# Designing a minibinder against AF_1993

The target is the uncharacterized protein AF_1993 from Archaeoglobus fulgidus.

Target sequence: NYYYEANYDKELVAYDEGVFNDRVHFTSELLGPGTYRIIAGGTGIVEDIEIIDRSGNVVAKHEDTTNLLYGSSNSFVVRVNYAPPNPGEEYEATIEIYRYVEK

Starting binder sequence: SKVVIVIIIEADSPEEALRLLEEILRFALELARKLGILLIYRIKDEDGTIEIEIFVEAEDPEVAREFAKKIEQLAREIADQMGVKVEIVIIVGEDPEEALELAERAYELARRLREE

Predicted starting complex, target first:
């Protein structure tokens, strides 16, 4: 992601991690308008990254990436859904969210 | 009503591609604010191309369509001035995931036809 990173600084605005053996989700606090990098990681399966509006509605759902560059003109919440690789298997899950700011 | 605008930027230099991206986003965000519509976007920066997927939701379908038309006009005008190649696909739909899939298929077909 050479082009975008070279032109903007970024600021970590959310981080969480844990070890689980069942389906879980991480839900961010309400994020303000702007451009964000959302990285879902660990040893489990990332099923999707959901974008949720202030009213609790899912307005976007991304199943094709674990490293999403995303933005909105409104405030939103990020929810990442994880599952074990095999039923009952222990796994690690992480989430990092950065906000891009102008240099 | 929901509209998806997919803009793919193919520039000789990364600086030109990012400049066009910034102009499009600045204009889109300002216009969305003035019209009171929700703007959501995703940026893909892979292998020397920049793609921006813009999702617009407005209660009035005419507003969403006019918004998309204005973004397309601006993107094409600036791209022509800069000598940068762009492909723009606009899809109207109720399901954002379905609309995005249709936009990607439309883009691929347009690219194949252009190569002849």
């Amino acid at each position: 992601n050479y082009y975008y990173e070279a032109n903007y600084d970024k600021e970590l605005v959310a981080y969480d991690e844990g070890v689980f053996n069942d389906r879980v989700h991480f839900t961010s606090e309400l994020l303000g308008p702007g451009t964000y990098r959302i990285i879902a990681g660990g040893t489990g399966i990332v099923e999707d990254i959901e974008i949720i509006d202030r009213s609790g509605n899912v307005v976007a759902k991304h199943e094709d990436t674990t490293n999403l560059l995303y933005g909105s003109s409104n405030s939103f919440v990020v929810r990442v859904n994880y599952a074990p690789p095999n039923p009952g298997e222990e796994y690690e899950a992480t989430i990092e969210i950065y906000r891009y700011v102008e240099k | 009503s929901k509209v998806v605008i997919v803009i793919i930027i193919e520039a000789d230099s990364p600086e030109e591609a990012l400049r066009l991206l910034e102009e499009i986003l600045r204009f889109a965000l300002e216009l969305a604010r003035k019209l009171g519509i929700l703007l959501i976007y995703r940026i893909k920066d892979e292998d020397g191309t920049i793609e921006i997927e813009i999702f617009v939701e407005a209660e009035d379908p005419e507003v969403a369509r006019e918004f998309a038309k204005k973004i397309e006009q601006l993107a094409r005008e600036i791209a022509d001035q800069m000598g940068v190649k762009v492909e723009i696909v606009i899809i109207v739909g109720e399901d954002p995931e379905e609309a995005l899939e249709l936009a990607e298929r439309a883009y691929e077909l347009a690219r194949r036809l252009r190569e002849e």

All structures and binding effects described here come from computation, not from measurement.

Trial 1. Problem: The starting design is the first parent. What does P14M, in its first helix, do to binding? Solution: The substitution is predicted to be neutral, so the parent stays. Proline rests against target Y3, whereas methionine lies against target Y2. A few contacts appear elsewhere and a few disappear, and these exchanges may roughly cancel.

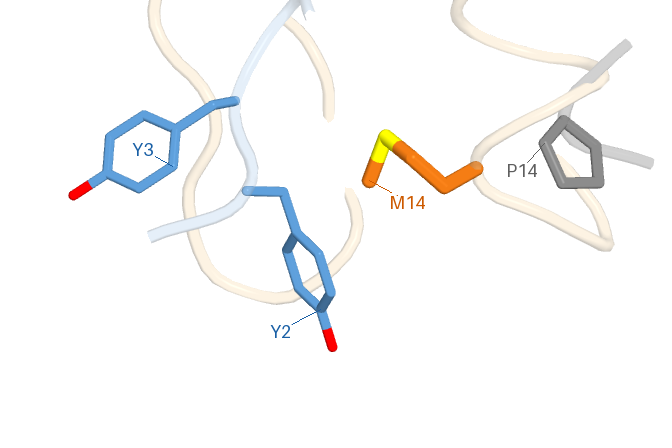
Close-up of P14M, with the old side chain in gray, the new one in orange, and target Y2 and Y3 in blue. In every panel, a dashed line is a polar contact in that particular model; the text counts only contacts that most of the models share.

Trial 2. Problem: How does the binder fare with Y41I, in its second strand? Solution: It is expected to be a far weaker binder, and the parent is kept. Binder Y41 hydrogen-bonds to target T35, packs against target T35, G71 and S72, and pairs its backbone with that of G71. With isoleucine, the binder cannot be placed reliably on the target. A short, branched side chain probably cannot replace the ring and its hydroxyl.

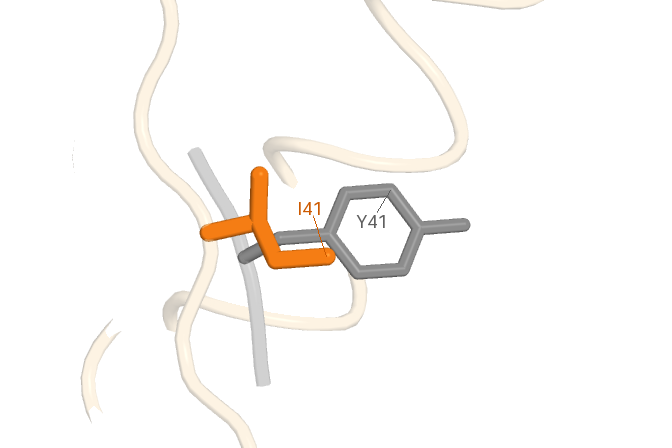
Close-up of Y41I, with the parent binder laid onto the variant's pose.

Trial 3. Problem: What follows from L38I, which swaps one isomer for another in the second strand? Solution: The change is computed to be favorable, and this variant becomes the parent. Both side chains lie against target N74, so the contacts do not explain the gain. Isoleucine branches at its beta carbon, a shape that generally suits strands and may help here.

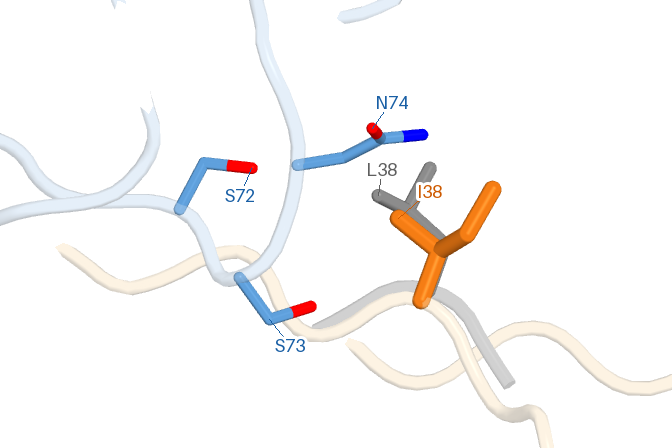
Close-up of L38I with target S72, S73 and N74.

Trial 4. Problem: Farther along the same strand, what is the effect of I43F? Solution: It is predicted to be strongly deleterious and is dropped. In the parent, binder I43 packs against target Y4 and L69 and shares a backbone hydrogen bond with L69. The phenylalanine variant has no dependable binding pose, perhaps because a rigid ring fits this space poorly.

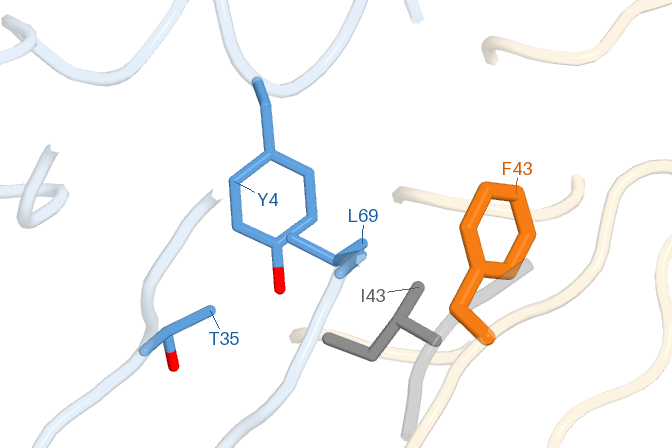
Close-up of I43F with target Y4, T35 and L69.

Trial 5. Problem: What about I43M, which puts a flexible, unbranched side chain at that position? Solution: Methionine is computed to be highly unfavorable, so isoleucine stays. The parent's contacts with target Y4 and L69 again give way to an uncertain placement. Since both replacements are hydrophobic, the position seems to depend on the compact, branched shape of isoleucine as well as its nonpolar character.

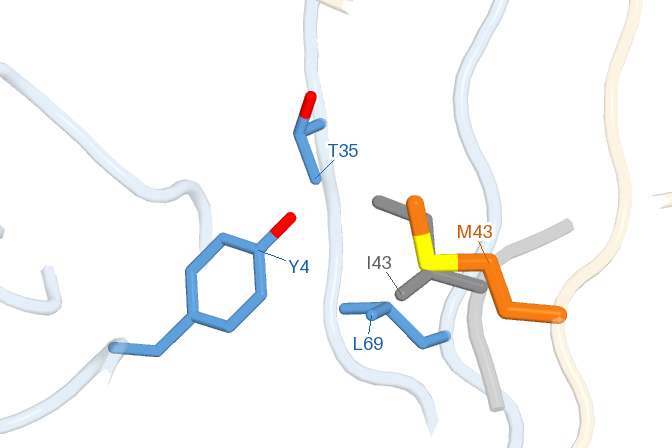
Close-up of I43M with target Y4, T35 and L69.

Trial 6. Problem: What happens when L21T in the first helix is combined with I40E in the second strand? Solution: The variant is expected to be a much weaker binder, and neither substitution is kept. Binder L21 packs against target Y4, which threonine only grazes. Binder I40 sits against target V59 and Y70, while glutamate makes only glancing contact with them and their neighbors. Elsewhere, binder R42 loses its hydrogen bond to target H62, and binder E22 comes near the like-charged target E102. Looser packing and repulsion may both contribute, but the cost cannot be assigned to either substitution alone.

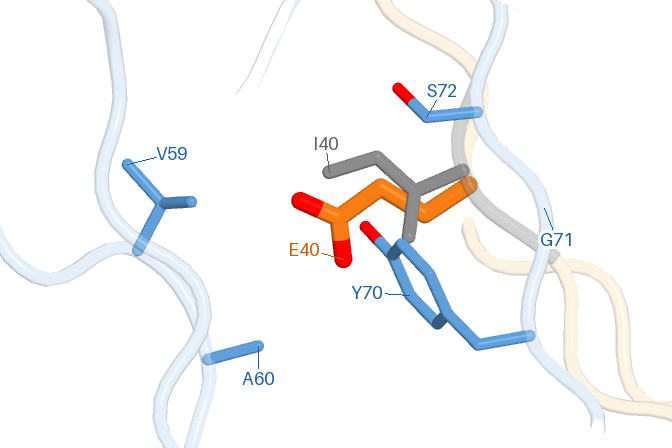
Close-up of I40E with target V59, A60, Y70, G71 and S72.

Trial 7. Problem: How do L39M and Y41S, both in the second strand, act together? Solution: The pair is predicted to be severely deleterious, leaving the parent in place. Binder L39 uses its backbone to hydrogen-bond with target S72 and S73, next to where binder Y41 covers target T35, G71 and S72. No trustworthy complex emerges for the variant. Given trial 2, losing the tyrosine could be enough, although methionine may add to the damage.

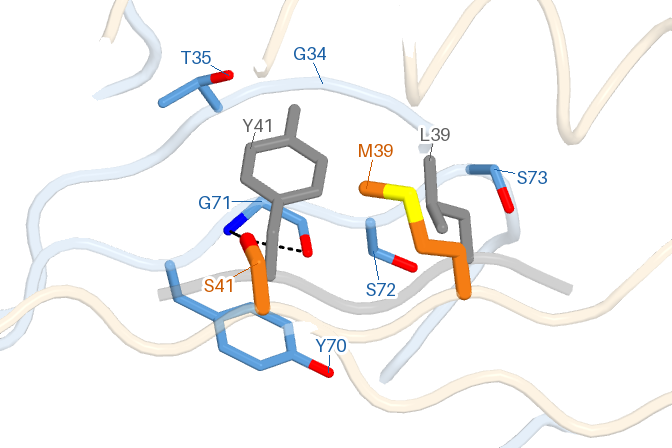
Close-up of L39M and Y41S with target G34, T35 and Y70 through S73.

Trial 8. Problem: Y41F keeps the aromatic ring and removes the hydroxyl, so how does it compare with the parent? Solution: It is computed to be very unfavorable, and tyrosine is retained. Phenylalanine cannot make the side-chain hydrogen bond to target T35, and the binder's position on the target becomes uncertain. Because only the hydroxyl differs, this suggests that the polar tip of binder Y41 is central to the interface.

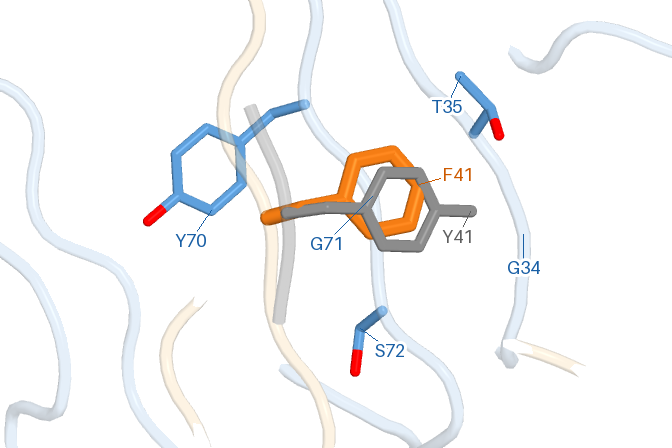
Close-up of Y41F with target G34, T35, Y70, G71 and S72.

Trial 9. Problem: What results from L39I and D45I, toward opposite ends of the second strand? Solution: Together they are predicted to be slightly beneficial, and both enter the parent. Binder I39 preserves the backbone hydrogen bonds to target S72 and S73. Binder D45 hydrogen-bonds to the target backbone from N1 through Y4 and touches Y3, whereas I45 keeps a backbone hydrogen bond to target N1 and packs against N1 and Y4. Binder I43 meanwhile loses contact with target Y4. Trading polar bonds for packing, along with isoleucine's preference for strands, may yield the small gain, but neither substitution is tested alone.

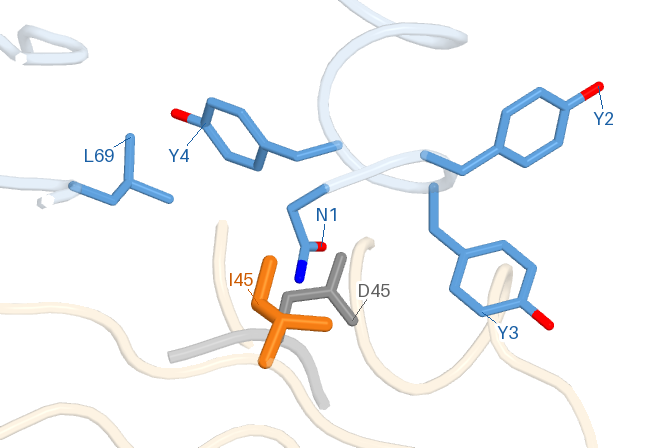
Close-up of D45I with target N1, Y2, Y3, Y4 and L69.

Trial 10. Problem: How does the new parent respond to I39Y? Solution: A far weaker binder is expected, so isoleucine remains. Binder I39 bonds to target S72 and S73 through its backbone, and the tyrosine variant cannot be positioned with any certainty. Tyrosine has the same backbone atoms, so these contacts alone do not explain the loss. Its bulk may disturb the binder's fold or the alignment of the strand.

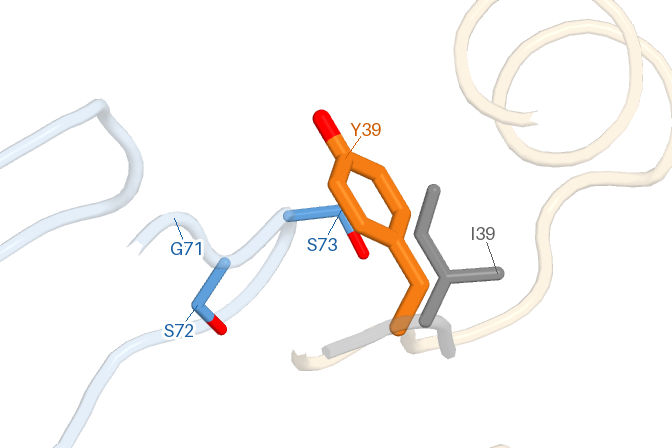
Close-up of I39Y with target G71, S72 and S73.

Trial 11. Problem: What does I40D, placing a short acidic side chain in the second strand, do? Solution: This substitution is computed to be strongly favorable and is carried forward. Isoleucine packs against target V59 and Y70, whereas aspartate both touches and hydrogen-bonds to target Y70 and S72. Binder K44 also gains a salt bridge to target D64, although hydrogen bonds from binder I39 to target S72 and from binder Y41 to target G34 are lost. Aspartate plausibly has the reach to meet the two target hydroxyls. The longer glutamate of trial 6 makes no such bonds, though L21T clouds that comparison.

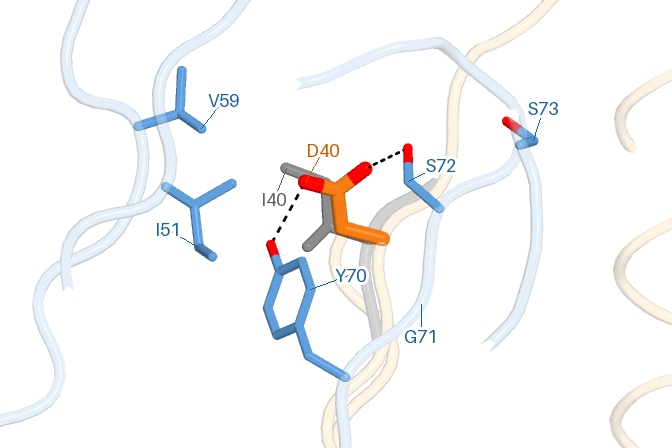
Close-up of I40D with target V59, Y70, S72 and their neighbors.

Trial 12. Problem: What is the outcome of Y41Q, which exchanges the phenol group for an amide? Solution: Glutamine is predicted to be highly deleterious, and the parent stands. The hydrogen bond to target T35 and the packing against target T35, G71 and S72 give way to a poorly defined complex. Glutamine can form hydrogen bonds, so with trial 8 this suggests that the site needs both a ring and a polar tip.

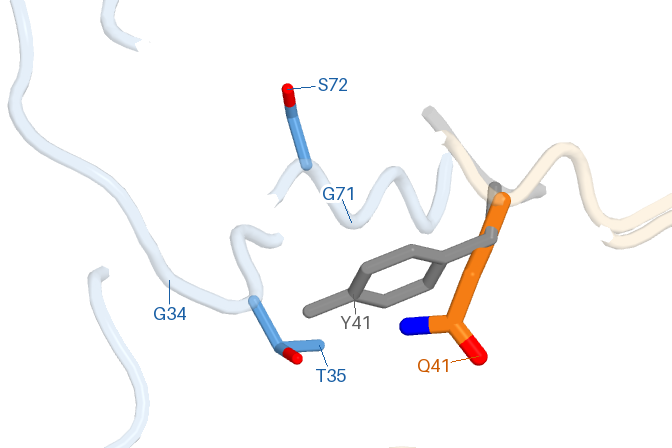
Close-up of Y41Q with target G34, T35, G71 and S72.

Trial 13. Problem: What comes of pairing L18F in the first helix with D40M in the second strand? Solution: The combination is predicted to be neutral and is not adopted. Binder F18 keeps leucine's contacts with target Y3, Y4 and N7 and adds target Y8, against which binder E22 no longer packs. Binder M40 gives up aspartate's hydrogen bonds but still touches target Y70 and S72, and it also reaches target V59. Added packing may offset the lost bonds, although the separate effects are unknown.

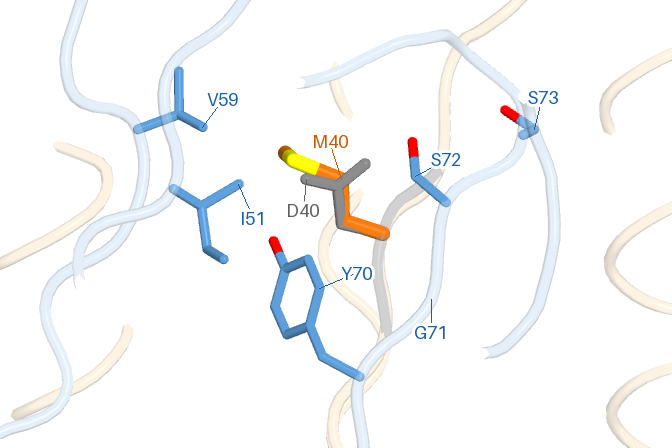
Close-up of D40M with target V59, Y70, S72 and their neighbors.

Trial 14. Problem: How does the design fare with E22S in the first helix and Y41V in the second strand? Solution: It is expected to be a much weaker binder, and the parent is unchanged. In the parent, binder E22 touches and hydrogen-bonds to target Y8, while binder Y41 does the same with target T35. The variant yields no reliable arrangement of the two chains. Losing the tyrosine is a likely cause, given the other variants at that position, but the share due to E22S is unresolved.

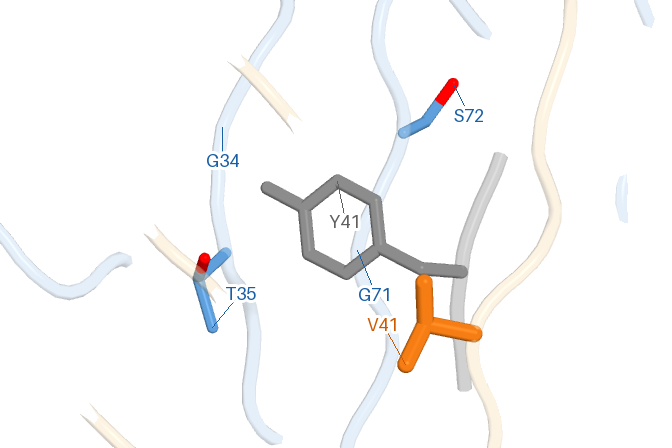
Close-up of Y41V with target G34, T35, G71 and S72.

The best design overall is the variant from trial 11, which carries L38I, L39I, I40D and D45I. It is expected to be a far stronger binder than the starting design, and its interface is modelled with confidence.

Final binder sequence: SKVVIVIIIEADSPEEALRLLEEILRFALELARKLGIIIDYRIKIEDGTIEIEIFVEAEDPEVAREFAKKIEQLAREIADQMGVKVEIVIIVGEDPEEALELAERAYELARRLREE

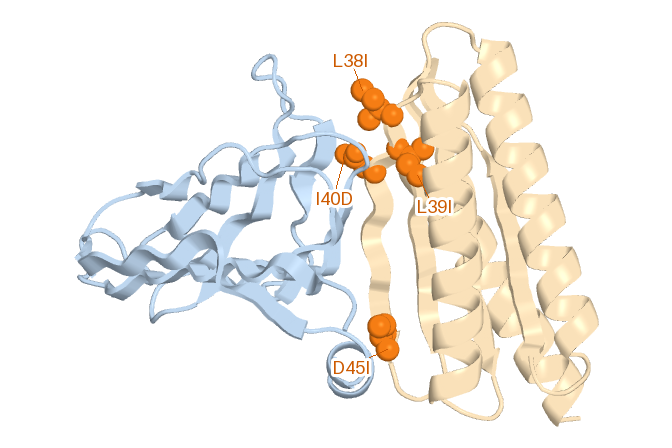
The whole final complex, with the target in pale blue, the binder in pale orange, and side chains that differ from the start as orange spheres.

For this target, the predictions favor a binder strand whose positions 39, 41 and 43 pair through the backbone with target S73, G71 and L69. The clearest preferences are tyrosine at 41, with its ring and hydroxyl at target T35, and isoleucine at 43. Aspartate is favored at 40, facing target Y70 and S72, although methionine does about as well when paired with L18F. Isoleucine is preferred at 38 and, slightly and as a pair, at 39 and 45. Around this core, binder R42 and K44 offer positive charge to target D64, while binder P14, L18 and E22 meet target Y3, Y4, N7 and Y8. The predictions argue against replacing binder Y41, even with phenylalanine, and against phenylalanine or methionine at 43, tyrosine at 39, and L21T combined with I40E.